The starting design is an antibody Fv directed at a bacterial VOC domain-containing protein. It sits across a surface made mostly of loops, with some strand and the edge of a helix. All structures and outcomes here are computed, and none rests on a binding measurement.

Target: MPSFSHLELNVTDLDRSIDFYLSALSPLGFVLADSERGQYARLTNGRDAVLILCPVAEAYRDRPYHRKAVGLSHLAFGVESHERVDEMIAHLAQLGIPLLGEGKISSDYRRGYCTIAFEDPDRIMIEIVHHDPHYFAVLL

Starting design: VH: QVQLVQSGAEVKKPGASVKVSCKASGYTFTDFDIVWVRQAPGQGLEWMGDLDPDMGLIFYSENFKGRVTMTRDTSTSTVYMELSSLRSEDTAVYYCARENPKGRALDHWGQGTLVTVSS VL: DIQMTQSPSSLSASVGDRVTITCQASQDIHKGLSWYQQKPGKAPKLLIYYTDKLEDGVPSRFSGSGSGQDYTLTISSLQPEDFATYYCLQSSQHPSTFGQGTKLEIK

The predicted pose of the binder on its target:
Amino acid sequence: MPSFSHLELNVTDLDRSIDFYLSALSPLGFVLADSERGQYARLTNGRDAVLILCPVAEAYRDRPYHRKAVGLSHLAFGVESHERVDEMIAHLAQLGIPLLGEGKISSDYRRGYCTIAFEDPDRIMIEIVHHDPHYFAVLL
Amino acid sequence: QVQLVQSGAEVKKPGASVKVSCKASGYTFTDFDIVWVRQAPGQGLEWMGDLDPDMGLIFYSENFKGRVTMTRDTSTSTVYMELSSLRSEDTAVYYCARENPKGRALDHWGQGTLVTVSS
Amino acid sequence: DIQMTQSPSSLSASVGDRVTITCQASQDIHKGLSWYQQKPGKAPKLLIYYTDKLEDGVPSRFSGSGSGQDYTLTISSLQPEDFATYYCLQSSQHPSTFGQGTKLEIK
Repeated sequence: MPSFSHLELNVTDLDRSIDFYLSALSPLGFVLADSERGQYARLTNGRDAVLILCPVAEAYRDRPYHRKAVGLSHLAFGVESHERVDEMIAHLAQLGIPLLGEGKISSDYRRGYCTIAFEDPDRIMIEIVHHDPHYFAVLL
Repeated sequence: QVQLVQSGAEVKKPGASVKVSCKASGYTFTDFDIVWVRQAPGQGLEWMGDLDPDMGLIFYSENFKGRVTMTRDTSTSTVYMELSSLRSEDTAVYYCARENPKGRALDHWGQGTLVTVSS
Repeated sequence: DIQMTQSPSSLSASVGDRVTITCQASQDIHKGLSWYQQKPGKAPKLLIYYTDKLEDGVPSRFSGSGSGQDYTLTISSLQPEDFATYYCLQSSQHPSTFGQGTKLEIK
């Protein structure tokens, strides 16, 4: 069955973003798979996700990211339960990473959809989400 | 032309709440975040928080968390800022401003709303 | 939070002078900085966005520069209407934070 293979993000400061993603996503099982200093870092949960971080090309440093421009709006990581979302809230609080909005957002409209959001060092919005296993099958 | 028109001046007693409105026109309301900024008499500008009117996402400055609520009504292109448990040091001019995605700069400002808190 | 420190806090200058105002961030803000002018009783007005980009309708005597933690607003030849208070704002990270302001007065 086809699926996403990996996602690559261009970031303004590679070392800063490596530290951020490894610490923020560690409860999701993300570890550093390999890296080349100043070139890239590849992170994986060892199961179904690969996240690659690359420094933005020098010629493009004057083009800051914004979620409303052409490109990435936000990135979401799925978790197995509402409890896992709660664990992420506590984890991010311990790291001093503030949440966007009023904290955890739940919606019966999306069949048990439950989410939190925060920003990476480039203000890329990151979402941690749980939804009913049938969410995609019954999305009408 | 882009306009942000705020509600009129308010006089409040300590412990009360105030709700300031900011009506946007001349652009697609949901394309731009709205920022609230205040300025106490003789003081500098203080960033209070922002709101994404499309997604309803909000970020509050820690200085106001627990006392400020920001909302929007997309049908009227209006954002609201409510500050509760008012005290005299909340006397200030309160501004709404539009955040341009290019550099996240505040390219258009409301006229300001003076809130005076006195007993 | 990122602290923004403006220098000087106040400045006296004459019409025709070249003036520089600086902002220093407590960490690298990757050019995510804008400059505002405020006259008494008025809302602030955007001058410069993303470090060095001139907002439409702003006179070309205003310019910005900088990188990393250090940023500068320059007015190349002061005009009478330029006497005001100037603020920088970083928007590199939430929360955005203003500098404390620089009051530019007529000598």

Numbering is sequential along each chain. Binder residues carry the prefix VH or VL, and unprefixed residues belong to the target.

VH D33 and VH D52 form salt bridges in a basic patch made of R67 and K68, while VH M55, VH L57 and VH F59 cover the nonpolar M125, P98 and L100. CDR-H3 rests against H66 and R123. The light chain spans T12 and R16, the loop from R61 to P64, and the strand residues E119 and R123.

## A hydroxyl in CDR-H1

What does VH F32->Y do to the starting design? Predicted binding stays about the same. Either ring only grazes K68, so the added hydroxyl appears to have no partner. Elsewhere, VL H30 stops packing against R16. The edit is not kept.

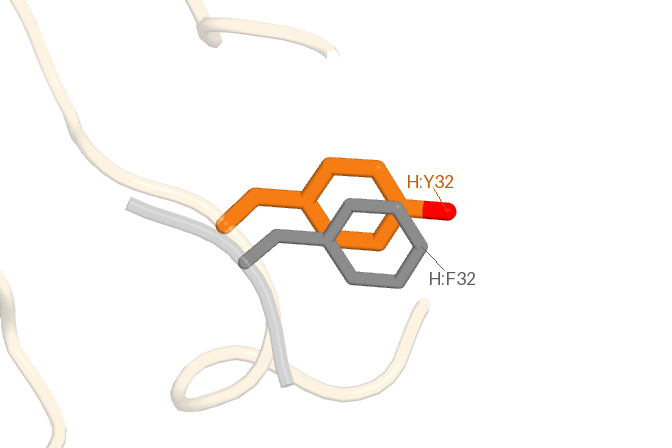
VH F32->Y, with no target residue near enough to draw; close-ups show the old side chain in gray, the new in orange and target residues in blue. Throughout, dashed lines are the polar contacts of just the one model drawn; the description keeps to bonds found in a majority of the models.

## Tyrosine in CDR-L1

How does VL H30->Y fare? It is predicted to bind better. The histidine packed against T12 and R16 and hydrogen-bonded to R16. Tyrosine keeps that packing, extends it to D13 and moves the hydrogen bond to D13. Its longer reach and a hydroxyl suited to a carboxylate probably explain the gain, which comes even though VH R104 loses a hydrogen bond to H66. This becomes the best design so far.

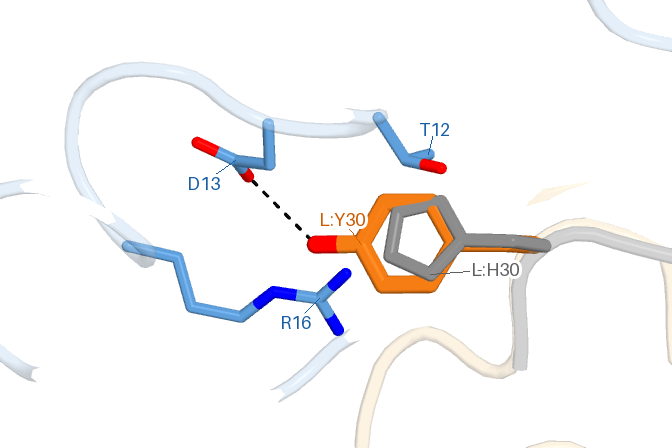
VL H30->Y with the target's T12, D13 and R16.

## Histidine in CDR-H2

With that tyrosine in place, what comes of VH I58->H? The calculation favors it. Isoleucine engaged the target only through a backbone-to-backbone hydrogen bond with G101. Histidine preserves this, adds another hydrogen bond to the G101 backbone and packs against G101 and E102. A polar ring seems to suit this loop's exposed backbone and acidic side chain. The edit is carried forward.

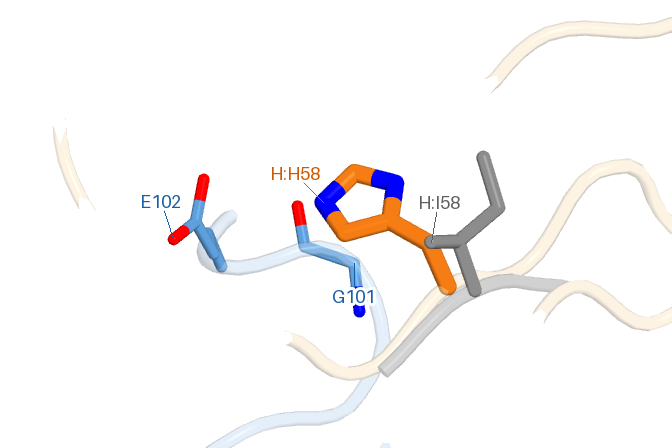
VH I58->H with the target's G101 and E102.

## An edit in each chain

What happens when VH P101->T and VL Y50->M are made together? The design is predicted to bind about as well as the best design so far. In CDR-H3, threonine lies against H66 as proline did. In CDR-L2, methionine gives up the tyrosine's hydrogen bond to the R61 backbone and only brushes D62 and P64. The pair cannot reveal whether both edits are neutral or one offsets the other, and neither is kept.

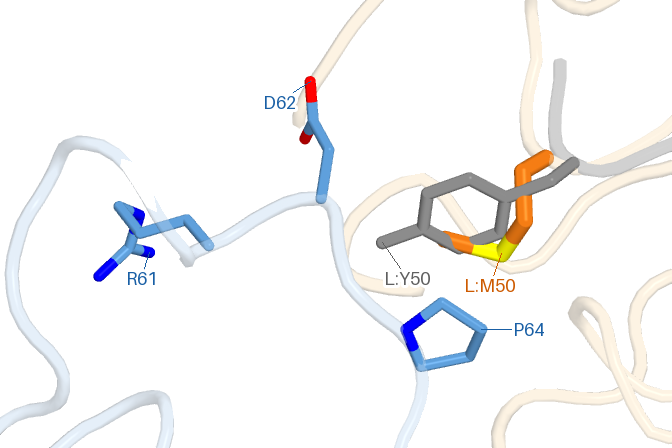
VL Y50->M with the target's R61, D62 and P64.

## Leucine in CDR-H3

How does the calculation treat VH R104->L? It disfavors the edit. Arginine packs against H66 and R123, although its charge lies near the like charges of R67 and R123. Leucine removes that repulsion but packs only on R123. Losing H66 may cost more than shedding the charge saves, and arginine stays.

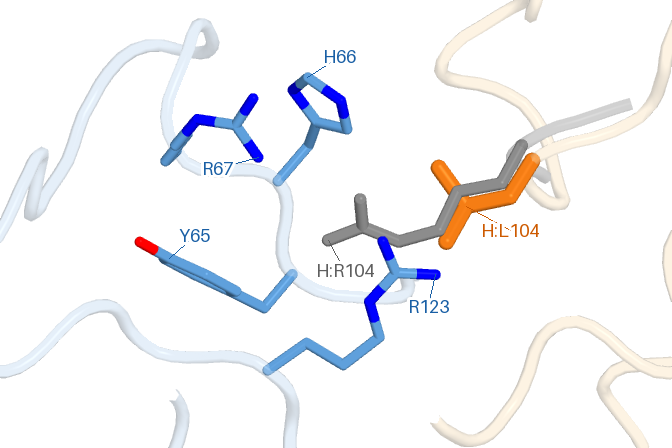
VH R104->L with the target's Y65, H66, R67 and R123.

## Methionine in CDR-H2

What is the effect of VH L57->M? The prediction hardly moves. Leucine now touches L100, I105 and M125, and methionine retains L100 and M125. Packing of VH M55 on M125 and of framework residue VH Y60 on E102 is lost, while VL K53 gains a salt bridge with D62. The nonpolar patch seems to accept either greasy side chain, and leucine remains.

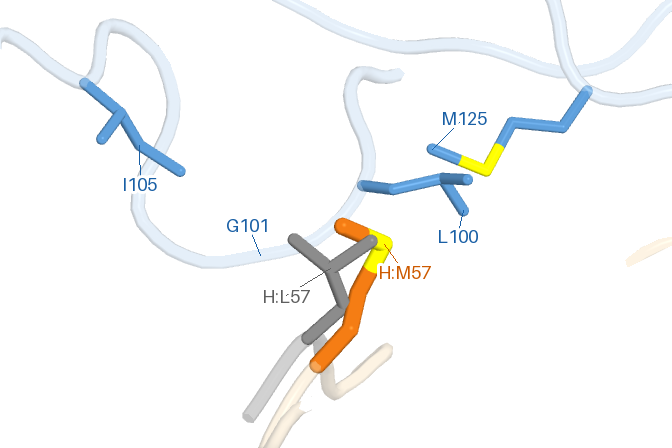
VH L57->M with the target's L100, G101, I105 and M125.

## Methionine in CDR-L2

What does VL Y50->M do alone? It is neither favored nor disfavored. Methionine packs on P64 but loses the tyrosine's contact with D62 and its hydrogen bond to the R61 backbone. The salt bridge to D62 passes from VL K31 to VL K53. The tyrosine's hydrogen bond thus looks dispensable, but the edit offers no gain and is set aside.

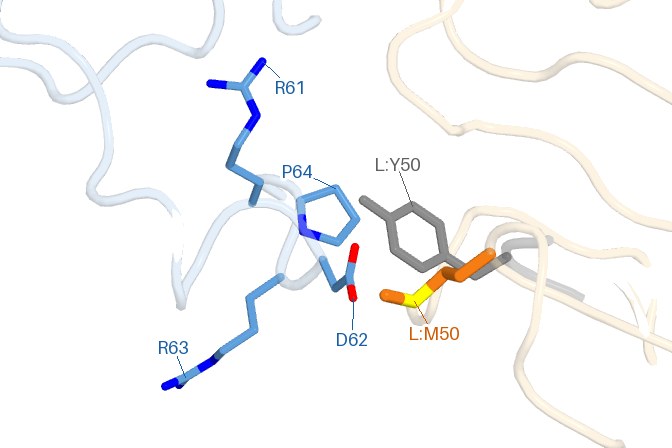
VL Y50->M with the target's R61, D62, R63 and P64.

## Tyrosine in CDR-H3

Where does VH R104->Y leave the design? Its predicted binding is level with the best design so far. Tyrosine packs on both H66 and R123, carries no positive charge and hydrogen-bonds to the Y65 backbone. Possibly offsetting this, VL Q93 loses a hydrogen bond to the P121 backbone and VL H94 no longer packs on R123. Arginine is retained.

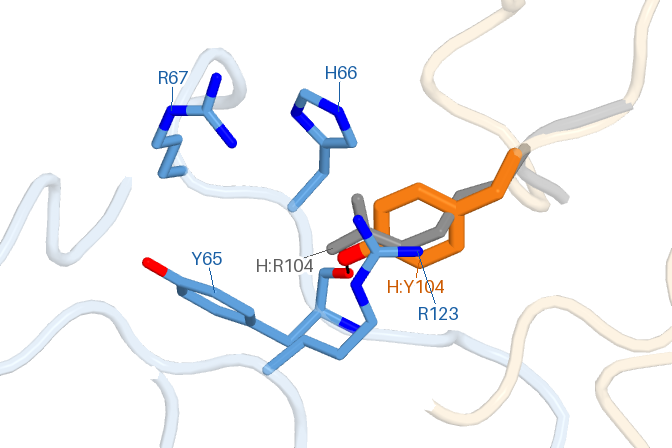
VH R104->Y with the target's Y65, H66, R67 and R123.

## Valine in CDR-H3

And VH R104->V? This design is predicted to bind far worse and is dropped. The short, branched side chain misses H66 and scarcely reaches R123. The VL Q93 hydrogen bond also goes, but tyrosine lost it without penalty, so the likelier cause is the space that valine leaves unfilled.

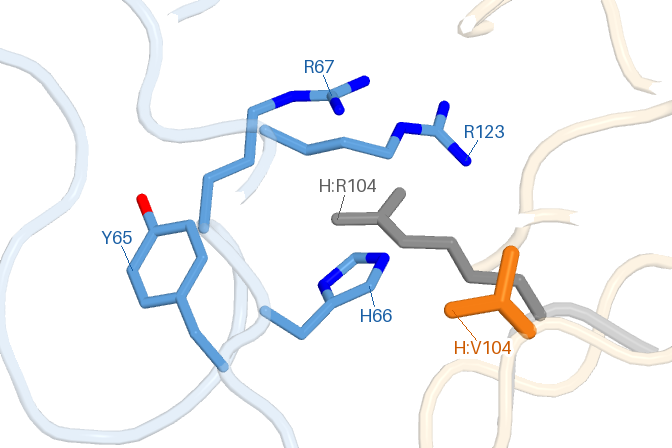
VH R104->V with the target's Y65, H66, R67 and R123.

## Tryptophan in CDR-H3

How does VH R104->W compare? The calculation finds little difference from arginine. Tryptophan packs against Y65, H66 and R123 and hydrogen-bonds to the Y65 backbone. VH E99 gains a hydrogen bond to H66 and VL H94 packs on E119, while VL Q93 releases P121. Taken together, the variants suggest that reaching both H66 and R123 matters more than charge. The edit is not adopted.

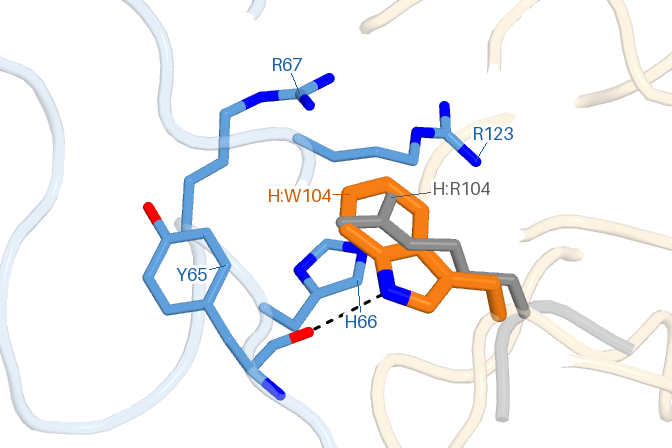
VH R104->W with the target's Y65, H66, R67 and R123.

## Aspartate in CDR-H1

What follows from VH F32->D? Predicted binding is essentially unchanged. An acid might be expected to pair with K68, but aspartate, like phenylalanine, only skims it. The backbone of neighboring VH D31 gains a hydrogen bond to K68, with no evident benefit. Phenylalanine stays.

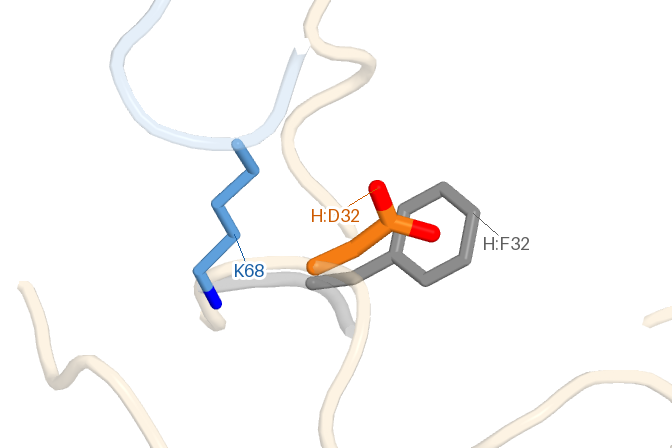
VH F32->D with the target's K68.

## Isoleucine in CDR-H2

What does the calculation make of VH F59->I? The result is a poorer predicted binder, and it is discarded. Both residues pack on P98 and L100. VH Y60 loses E102, as it did harmlessly with VH L57->M, and VH R104 gains a hydrogen bond to the Y65 backbone. These contacts do not explain the decline, though a flat ring may cover the patch more closely.

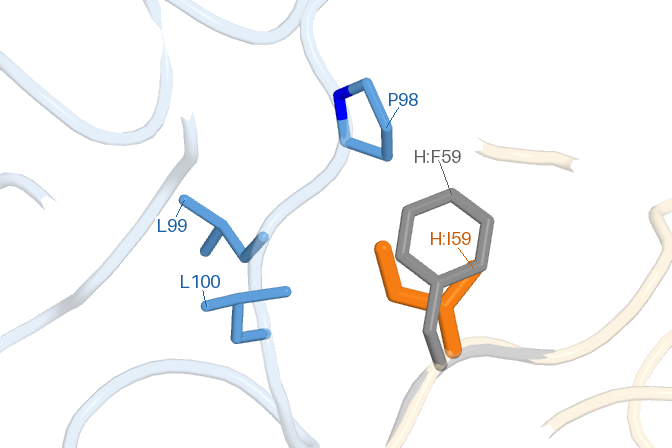
VH F59->I with the target's P98, L99 and L100.

## Tyrosine in CDR-L3

How does VL H94->Y turn out? It is disfavored by the calculation. Histidine hydrogen-bonds to both E119 and R123. Tyrosine packs more widely, on L100, E119 and R123, but keeps only the hydrogen bond to R123. The contacts of VH Y60 with E102 and VL Q93 with P121 also disappear. The compact histidine probably fits this charged pair better, and it is kept.

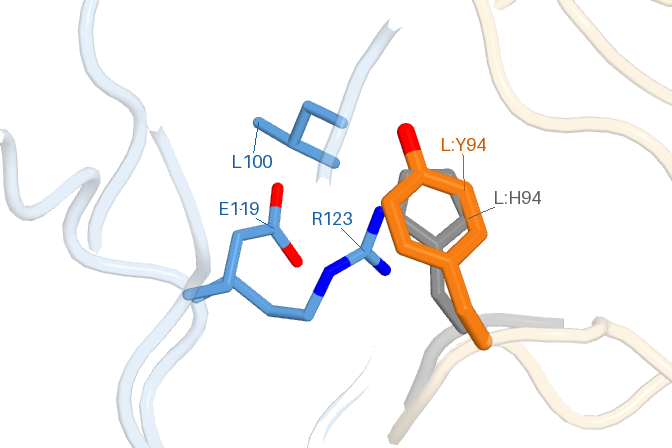
VL H94->Y with the target's L100, E119 and R123.

## Edits in CDR-H2 and CDR-H3

What if VH H58->I is combined with VH A105->K? The pair is predicted to bind worse and is not carried forward. Restoring isoleucine leaves only the backbone-to-backbone bond with G101, and neither alanine nor lysine holds a steady target contact. VL K31 loses its salt bridge with D62, while VH R104 gains a hydrogen bond to the Y65 backbone. The decline agrees with the earlier benefit of histidine, but the lysine may contribute too.

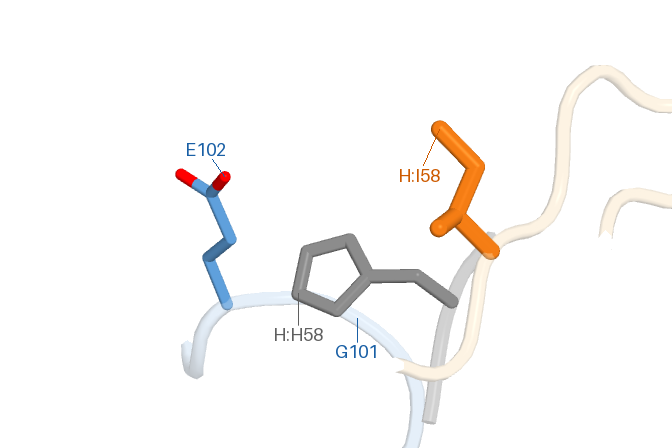
VH H58->I with the target's G101 and E102.

## Edits in CDR-H1 and CDR-H3

What do VH F32->Y and VH P101->T do together? They give a better predicted binder, and both are kept. The contacts offer no explanation: tyrosine still only grazes K68, and threonine packs on H66 as proline did. Replacing proline could let the loop settle differently, but that edit was never tried alone, and each edit appeared earlier in a design that showed no gain. Neither can take the credit separately.

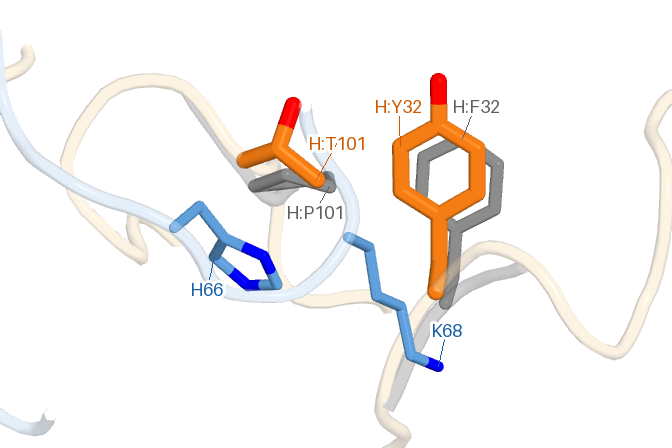
VH P101->T and VH F32->Y with the target's H66 and K68.

## What the target wants

The best design overall carries VL H30->Y, VH I58->H, VH F32->Y and VH P101->T. It is predicted to bind far better than the starting design, with a confidently modelled interface in which VH H58 now hydrogen-bonds to E102.

Final design: VH: QVQLVQSGAEVKKPGASVKVSCKASGYTFTDYDIVWVRQAPGQGLEWMGDLDPDMGLHFYSENFKGRVTMTRDTSTSTVYMELSSLRSEDTAVYYCARENTKGRALDHWGQGTLVTVSS VL: DIQMTQSPSSLSASVGDRVTITCQASQDIYKGLSWYQQKPGKAPKLLIYYTDKLEDGVPSRFSGSGSGQDYTLTISSLQPEDFATYYCLQSSQHPSTFGQGTKLEIK

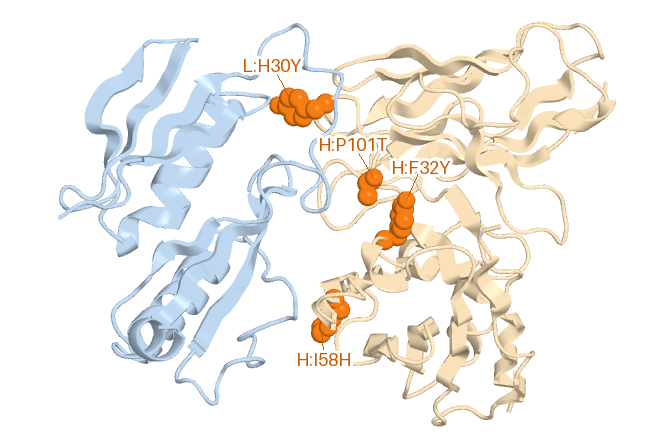
The final complex, with the target in pale blue, the binder in pale orange and the side chains that differ from the start as orange spheres.

The predictions favor tyrosine at VL 30 to reach D13, histidine at VH 58 against G101 and E102, and histidine at VL 94 to link E119 and R123. VH 104 calls for a side chain large enough to span H66 and R123, whether arginine, tyrosine or tryptophan. The nonpolar surface is suited by phenylalanine at VH 59 and leucine or methionine at VH 57. VH D33 and VH D52 supply acids for R67 and K68, although neither was varied.

VH 32 and VL 50 tolerate the single edits tried, and tyrosine at VH 32 is favored when paired with threonine at VH 101. The predictions argue against leucine and especially valine at VH 104, isoleucine at VH 58 or VH 59, and tyrosine at VL 94.